# Substitutions in a minibinder against a phage protein

A phenylalanine lies amid the hydrophobic helical surface that forms the binding site on this target, a phage protein. An 81-residue minibinder lays its third helix along that surface, while its first two helices present arginines to nearby acidic residues.

Target sequence: MIELELKVEGKKKTFKQQDVSARAMRECIKFYEKAEKEELSDLDAIDAMIAIVADIFQDPAVTFDSILDGLSGNELVPVLQNVFEQMNDLGSDEKKQPSKKKK

Starting binder: MSEEERRREINRRLGREVMRRFEEELEEFRRRGERDFGAAETFRRVVREVEREAGEEFNPINILLLVMMAVLSLIQFRLSQ

The predicted pose of the binder on its target:
């Protein structure tokens, strides 16, 4: 289970996604290839990762814009990292899900 | 006996160690005041060191996700300059 908390219309909402689609994984692979070639500016990398998170969550309320609007500036990096960390757990998890999260 | 669960736990621990070391390298770079940080080379070296010490190799998906997290740490470091 992958979780993302965003502020939507002044309220905190938690979005949950169980699986990662092949499309989302394909975008992760494309990101990796560009990062290995050093073809990503910081802005391009951030934008790509936000778009990937938006693709992971198959809820129409989770979009590129709502992720940007729903997080404070100092939350962006830690929240994105947490999503990718949760994806890593899913890739090898068959039983129980995010058993612990420290931050 | 779940070999897959053991391998996942090992990879999770090693992934956290990679990130811890990578962030230490960023802090050392900040402290020394150098102009250039070889992020890709540093990340690859840290991964190799962690793999060597553990006697284990990361699978490609774990590497992919660790790269994404490392890029985020690097960006945050640059923004805090």
């Amino acid at each position: 289970m992958i979780e993302l908390e965003l502020k939507v219309e002044g309220k905190k909402k938690t979005f949950k996604q169980q699986d990662v689609s092949a499309r989302a994984m394909r975008e992760c692979i494309k990101f990796y290839e560009k990062a290995e070639k050093e073809e990503l500016s910081d802005l391009d990398a951030i934008d790509a990762m936000i778009a990937i998170v938006a693709d992971i969550f198959q809820d129409p309320a989770v979009t590129f814009d709502s992720i940007l609007d729903g997080l404070s500036g100092n939350e962006l990096v830690p929240v994105l990292q947490n999503v990718f960390e949760q994806m890593n757990d899913l890739g090898s998890d068959e039983k129980k899900q995010p058993s612990k999260k420290k931050k | 006996m779940s070999e897959e669960e053991r391998r996942r736990e090992i990879n999770r621990r090693l992934g956290r160690e990679v990130m811890r070391r990578f962030e230490e390298e960023l802090e050392e770079f900040r402290r020394r005041g150098e102009r250039d940080f070889g992020a890709a080379e540093t990340f690859r070296r840290v991964v190799r060191e962690v793999e060597r010490e553990a006697g284990e190799e990361f699978n490609p998906i774990n590497i992919l996700l660790l790269v994404m997290m490392a890029v985020l740490s690097l960006i945050q470091f640059r923004l805090s300059q």

The structures here are computed, so every effect on binding is a prediction rather than a measurement. Each step makes substitutions in the template, the best binder so far.

## Step 1: Arg16 to Asp and Leu72 to Tyr

Binder Arg16, in helix 1, grazes target Glu85. Leu72, in helix 3, sits in a pocket formed by target Met49, Val77, Leu80, Gln81 and Phe84. With both replaced, predicted binding is greatly reduced. No reliable pose emerges. Tyrosine may crowd the pocket and aspartate may repel Glu85, but their effects cannot be separated.

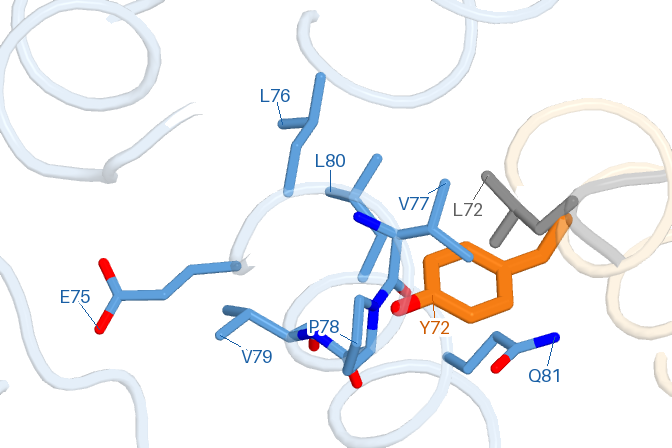
Leu72 to Tyr, overlaid on the template's pose, with the old side chain gray, the new one orange and target residues including Val77, Leu80 and Gln81 blue. Throughout, dashed lines are the polar contacts of just the one model drawn; some don't hold up in repeat predictions, and the text doesn't count them.

## Step 2: Leu64 to Met and Leu72 to Phe

Leu64, in binder helix 3, rests against target Cys28, Ile29 and Tyr32, and changes together with the pocket residue Leu72. This variant is predicted to bind far worse. It cannot be placed with confidence, and either substitution could be responsible.

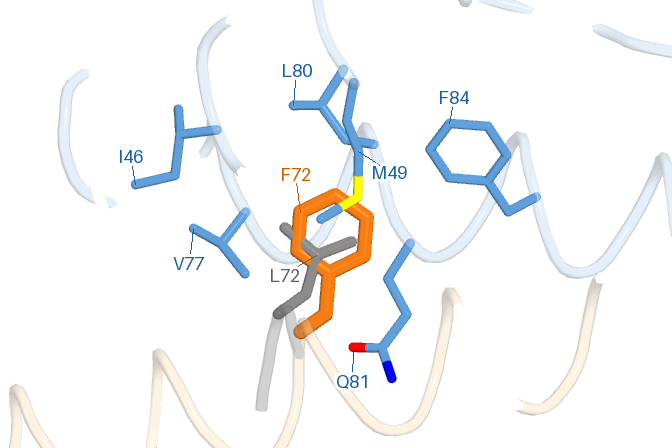
Leu72 to Phe among target Met49, Val77, Leu80 and Phe84.

## Step 3: Met68 to Leu

From the middle of helix 3, binder Met68 reaches target Cys28, Phe31, Met49 and Phe84. Predicted binding is much weaker with leucine. The Cys28 contact disappears, and neighboring binder Met69 no longer presses against target Gln81. A shorter, branched side chain probably cannot follow methionine's flexible path into this recess.

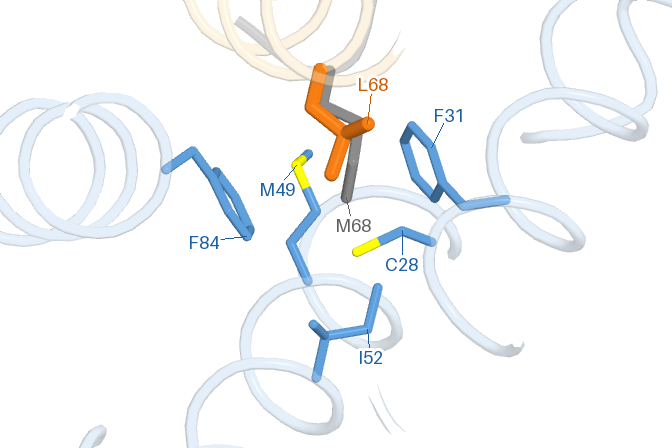
Met68 to Leu beside target Cys28, Phe31, Met49 and Phe84.

## Step 4: Leu72 to Ile

Binder Leu72, enclosed by target Met49, Phe84 and their neighbors, becomes an isomer that branches nearer the backbone. The result is a far poorer predicted binder, with no dependable pose. Size and hydrophobicity hardly change, which suggests that the pocket selects for shape.

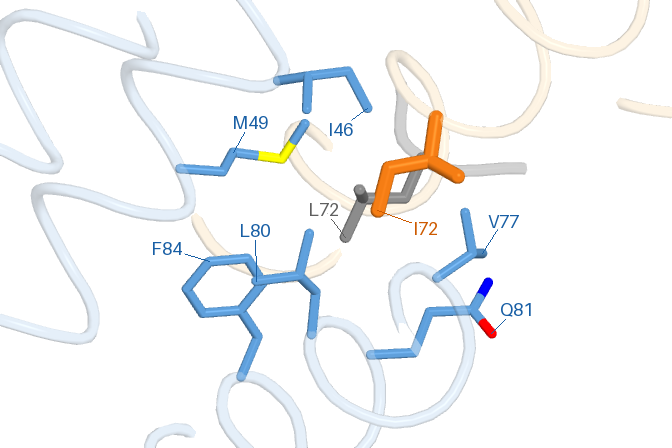
Leu72 to Ile among target Met49, Val77, Leu80 and Phe84.

## Step 5: Leu72 to Phe

Phenylalanine now replaces binder Leu72 in the same pocket with no accompanying substitution. Predicted binding is sharply reduced, and the placement is again uncertain. This substitution is enough to account for step 2, so the effect of methionine at binder position 64 remains unknown.

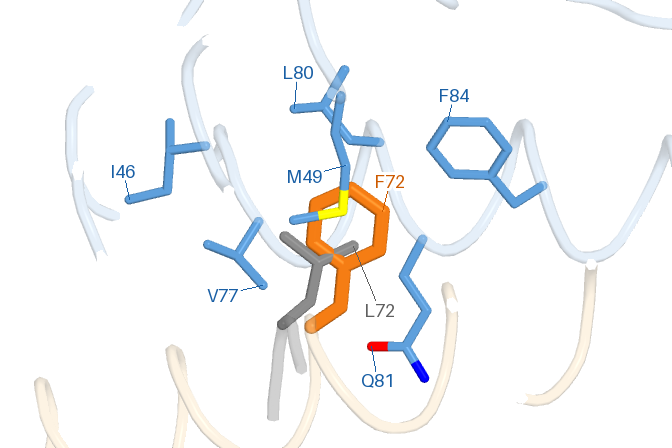
Leu72 to Phe with target Ile46, Met49, Gln81 and Phe84.

## Step 6: Leu64 to Ile

Binder Leu64, lying against target Cys28, Ile29 and Tyr32, becomes isoleucine. Predicted binding is improved, and this design becomes the template. Ile64 meets the same target residues, so the contacts do not explain the gain, though its branching may fit their surface more closely.

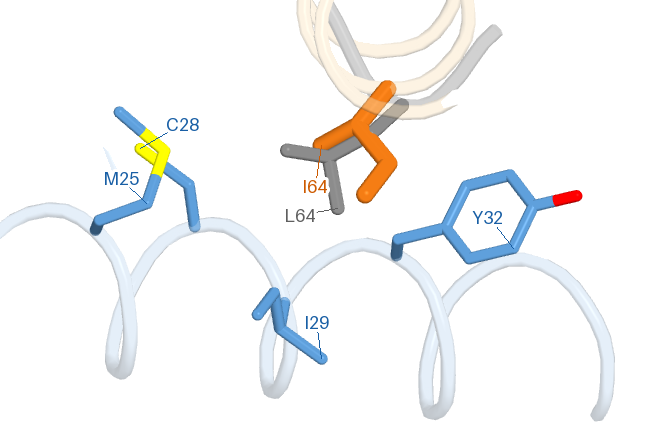
Leu64 to Ile beside target Met25, Cys28, Ile29 and Tyr32.

## Step 7: Arg16 to Gly

In the new template, binder Arg16 forms a salt bridge with target Glu85. Glycine leaves predicted binding essentially unchanged and is not adopted. It makes no lasting target contact, suggesting that the bridge adds little, as is common for charge pairs exposed to water.

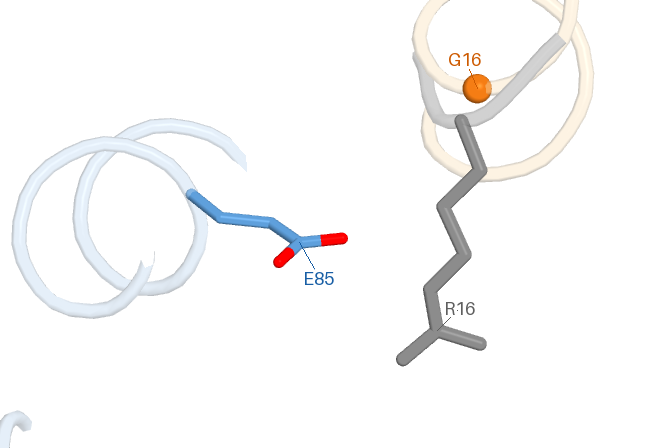
Arg16 to Gly opposite target Glu85.

## Step 8: Arg12 to Val

One turn earlier in helix 1, binder Arg12 pairs with target Asp89. The valine variant is predicted to bind about equally well, and the template stands. Val12 still touches Asp89 but carries no charge, so this salt bridge also appears dispensable.

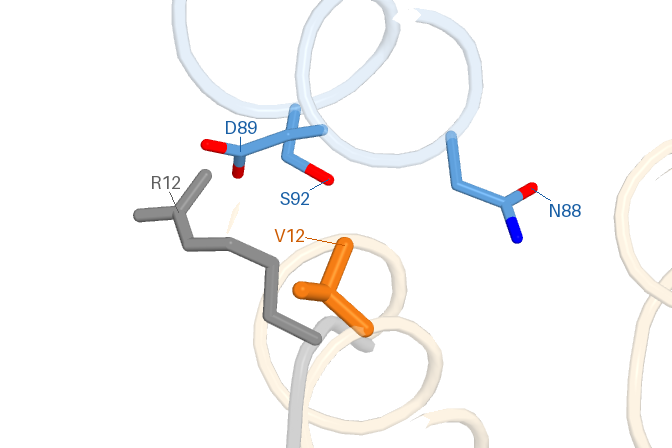
Arg12 to Val near target Asn88, Asp89 and Ser92, with the old binder overlaid on the new pose.

## Step 9: Asn62 to Ser

Early in helix 3, binder Asn62 both leans on target Asn88 and hydrogen bonds to it. Serine gives a better predicted binder and joins Ile64 in the template. The hydrogen bond survives without the broader contact, so the smaller side chain may supply the same polar link with less crowding.

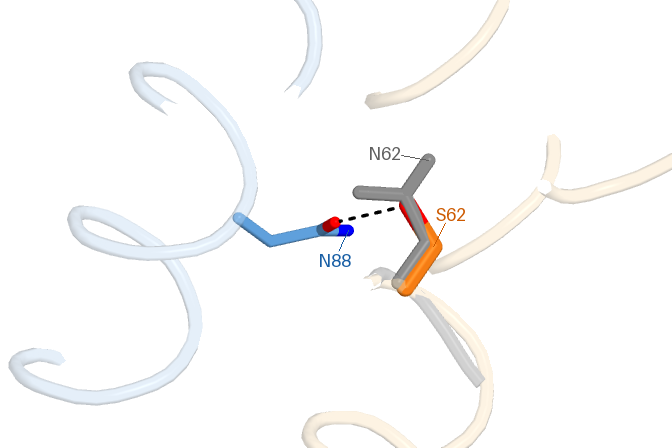
Asn62 to Ser beside target Asn88.

## Step 10: Leu72 to Phe

This substitution returns on the updated template, where binder Leu72 still meets target Met49, Val77, Leu80, Gln81 and Phe84. Predicted binding is far weaker. This time there is a pose: the ring touches the same residues, while binder Asn11 loses contact with target Ser92. A flat, rigid ring can evidently reach leucine's partners, but probably fits them poorly.

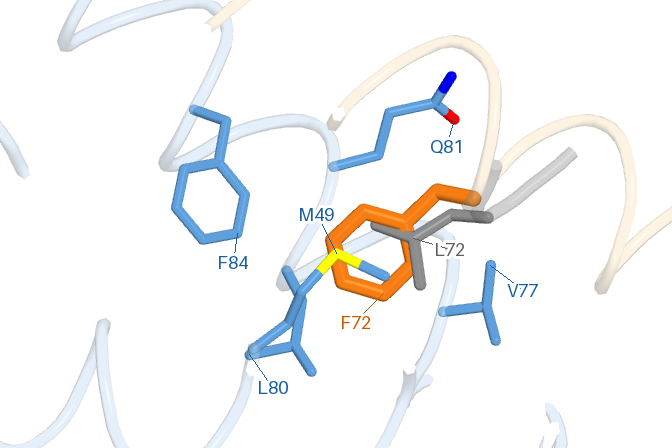
Leu72 to Phe among target Met49, Val77, Leu80, Gln81 and Phe84.

## Step 11: Arg16 to Val and Glu23 to Arg

Both positions lie in binder helix 1, where Arg16 bridges to target Glu85 and Glu23 brushes target Gln81. The variant is predicted to bind worse. Val16 and Arg23 only skim those partners, and binder Asn11 parts from target Ser92. Given step 7, the missing bridge is an unlikely explanation by itself, but either new side chain could carry the cost.

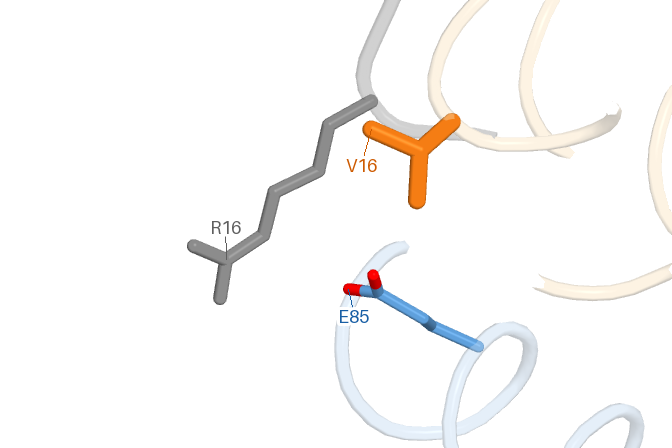
Arg16 to Val opposite target Glu85.

## Step 12: Leu65 to Ile and Met68 to Ala

In helix 3, binder Leu65 contacts target Phe84, Met87 and Asn88, while Met68 fills its recess beside target Cys28 and Met49. Predicted binding is reduced. Ile65 keeps its partners, but Ala68 reaches only target Phe31 and Phe84. Other contacts rearrange, including loss of the bridge to target Glu85. A cavity left by alanine is a plausible cause, although neither substitution is tested alone.

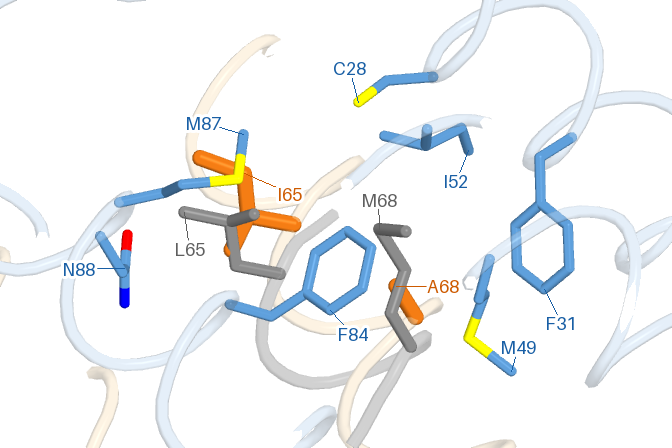
Leu65 to Ile and Met68 to Ala facing target Cys28, Phe31, Met49, Phe84 and Met87.

## Step 13: Leu65 to Glu

An acidic side chain replaces binder Leu65 next to target Phe84, Met87 and Asn88. This makes a much poorer predicted binder. Glu65 loses Phe84 and the pose shifts, bringing binder Ile63 onto target Tyr32 while breaking contacts with target Gln81, Glu85 and Ser92. The likely cost is burying a charge against a largely nonpolar surface.

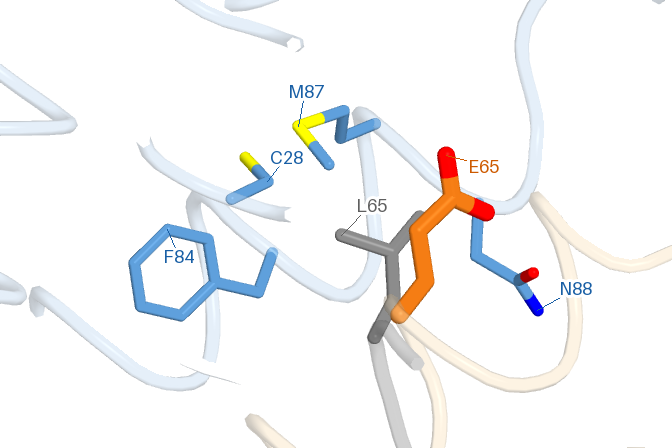
Leu65 to Glu near target Cys28, Phe84, Met87 and Asn88.

## Step 14: Ile75 to Lys

Late in helix 3, binder Ile75 lies against target Asp42 and Ile46. With lysine, predicted binding is greatly reduced, and no trustworthy pose remains. Although lysine could in principle pair with Asp42, hydrophobic cover for Ile46 seems to matter more.

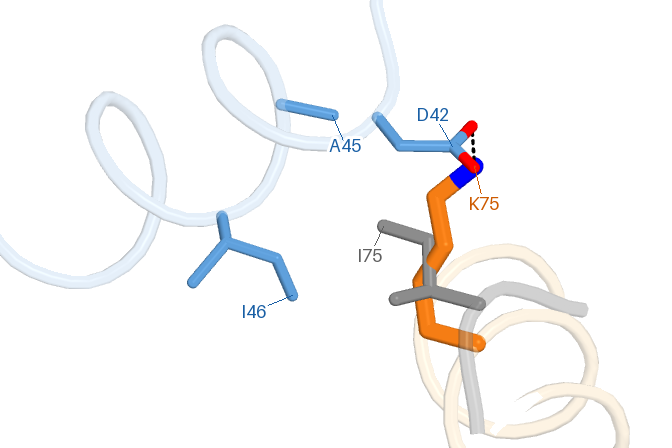
Ile75 to Lys beside target Asp42, Ala45 and Ile46.

## Step 15: Leu66 to Ile and Val67 to Ser

Within helix 3, binder Leu66 has no consistent target partner, and Val67 touches target Tyr32. Predicted binding is stronger, and both substitutions enter the template. Ile66 lightly meets target Asn88, Ser67 stays against Tyr32, and binder Ile63 now reaches that ring too. The helix may settle more snugly there, but the gain can only be assigned to the pair.

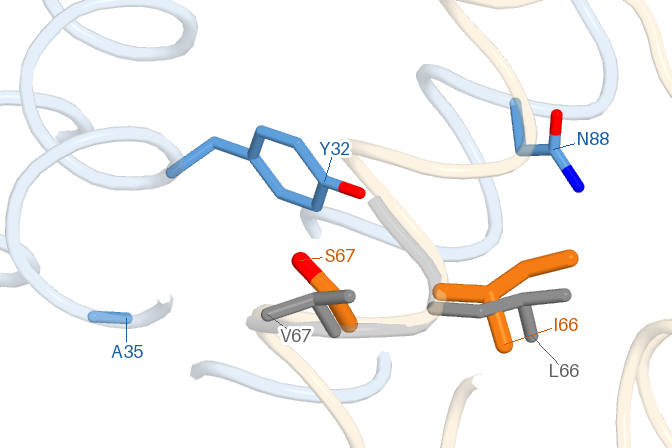
Leu66 to Ile and Val67 to Ser with target Tyr32, Ala35 and Asn88.

## Step 16: Leu65 to Pro

Binder Leu65 now contacts target Met87 and Asn88. The proline variant is predicted to bind much worse. Pro65 keeps both partners and adds target Phe84, while binder Ile66 and Met68 settle against target Asn88 and Ile52, respectively. These contacts do not explain the loss. Proline lacks a backbone amide hydrogen and probably destabilizes the helix.

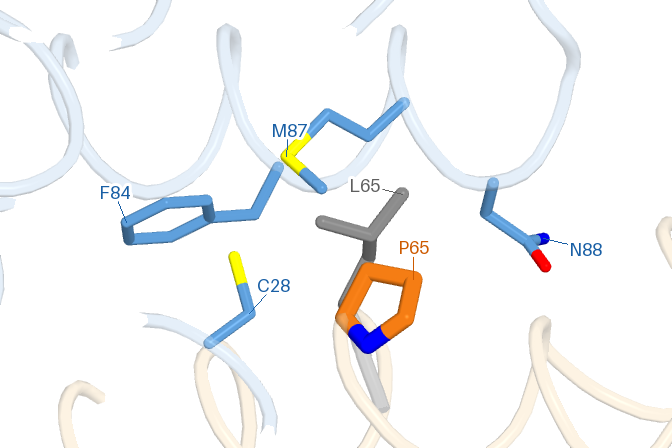
Leu65 to Pro near target Cys28, Phe84, Met87 and Asn88.

## The resulting design

The best design is the template from step 15, carrying Asn62 to Ser, Leu64 to Ile, Leu66 to Ile and Val67 to Ser. Its predicted binding is far stronger than that of the starting binder, and its interface is modeled with confidence.

Final binder: MSEEERRREINRRLGREVMRRFEEELEEFRRRGERDFGAAETFRRVVREVEREAGEEFNPISIILISMMAVLSLIQFRLSQ

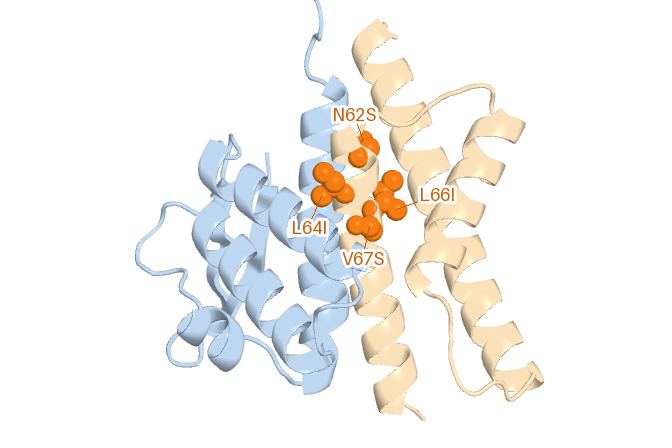
The final complex, with the target pale blue, the binder pale orange and the substituted side chains as orange spheres.

## What this target wants

The predictions favor an intact third helix with closely fitted hydrophobic side chains: Leu65 against target Met87, flexible Met68 reaching target Cys28 and Phe31, Leu72 in the pocket by target Met49 and Phe84, and Ile75 over target Ile46. Beside this core, they favor isoleucine at binder position 64, a small hydrogen-bonding serine at 62, and Ile66 together with Ser67. The salt bridges from binder Arg12 and Arg16 each appear optional.

In the binder, the predictions argue against aromatic rings or isoleucine at 72, shorter side chains at 68, glutamate or proline at 65, and lysine at 75. Even a swap between similar hydrophobic residues can be costly in the core, and the predicted gains come from its edges, near target Tyr32 and Asn88.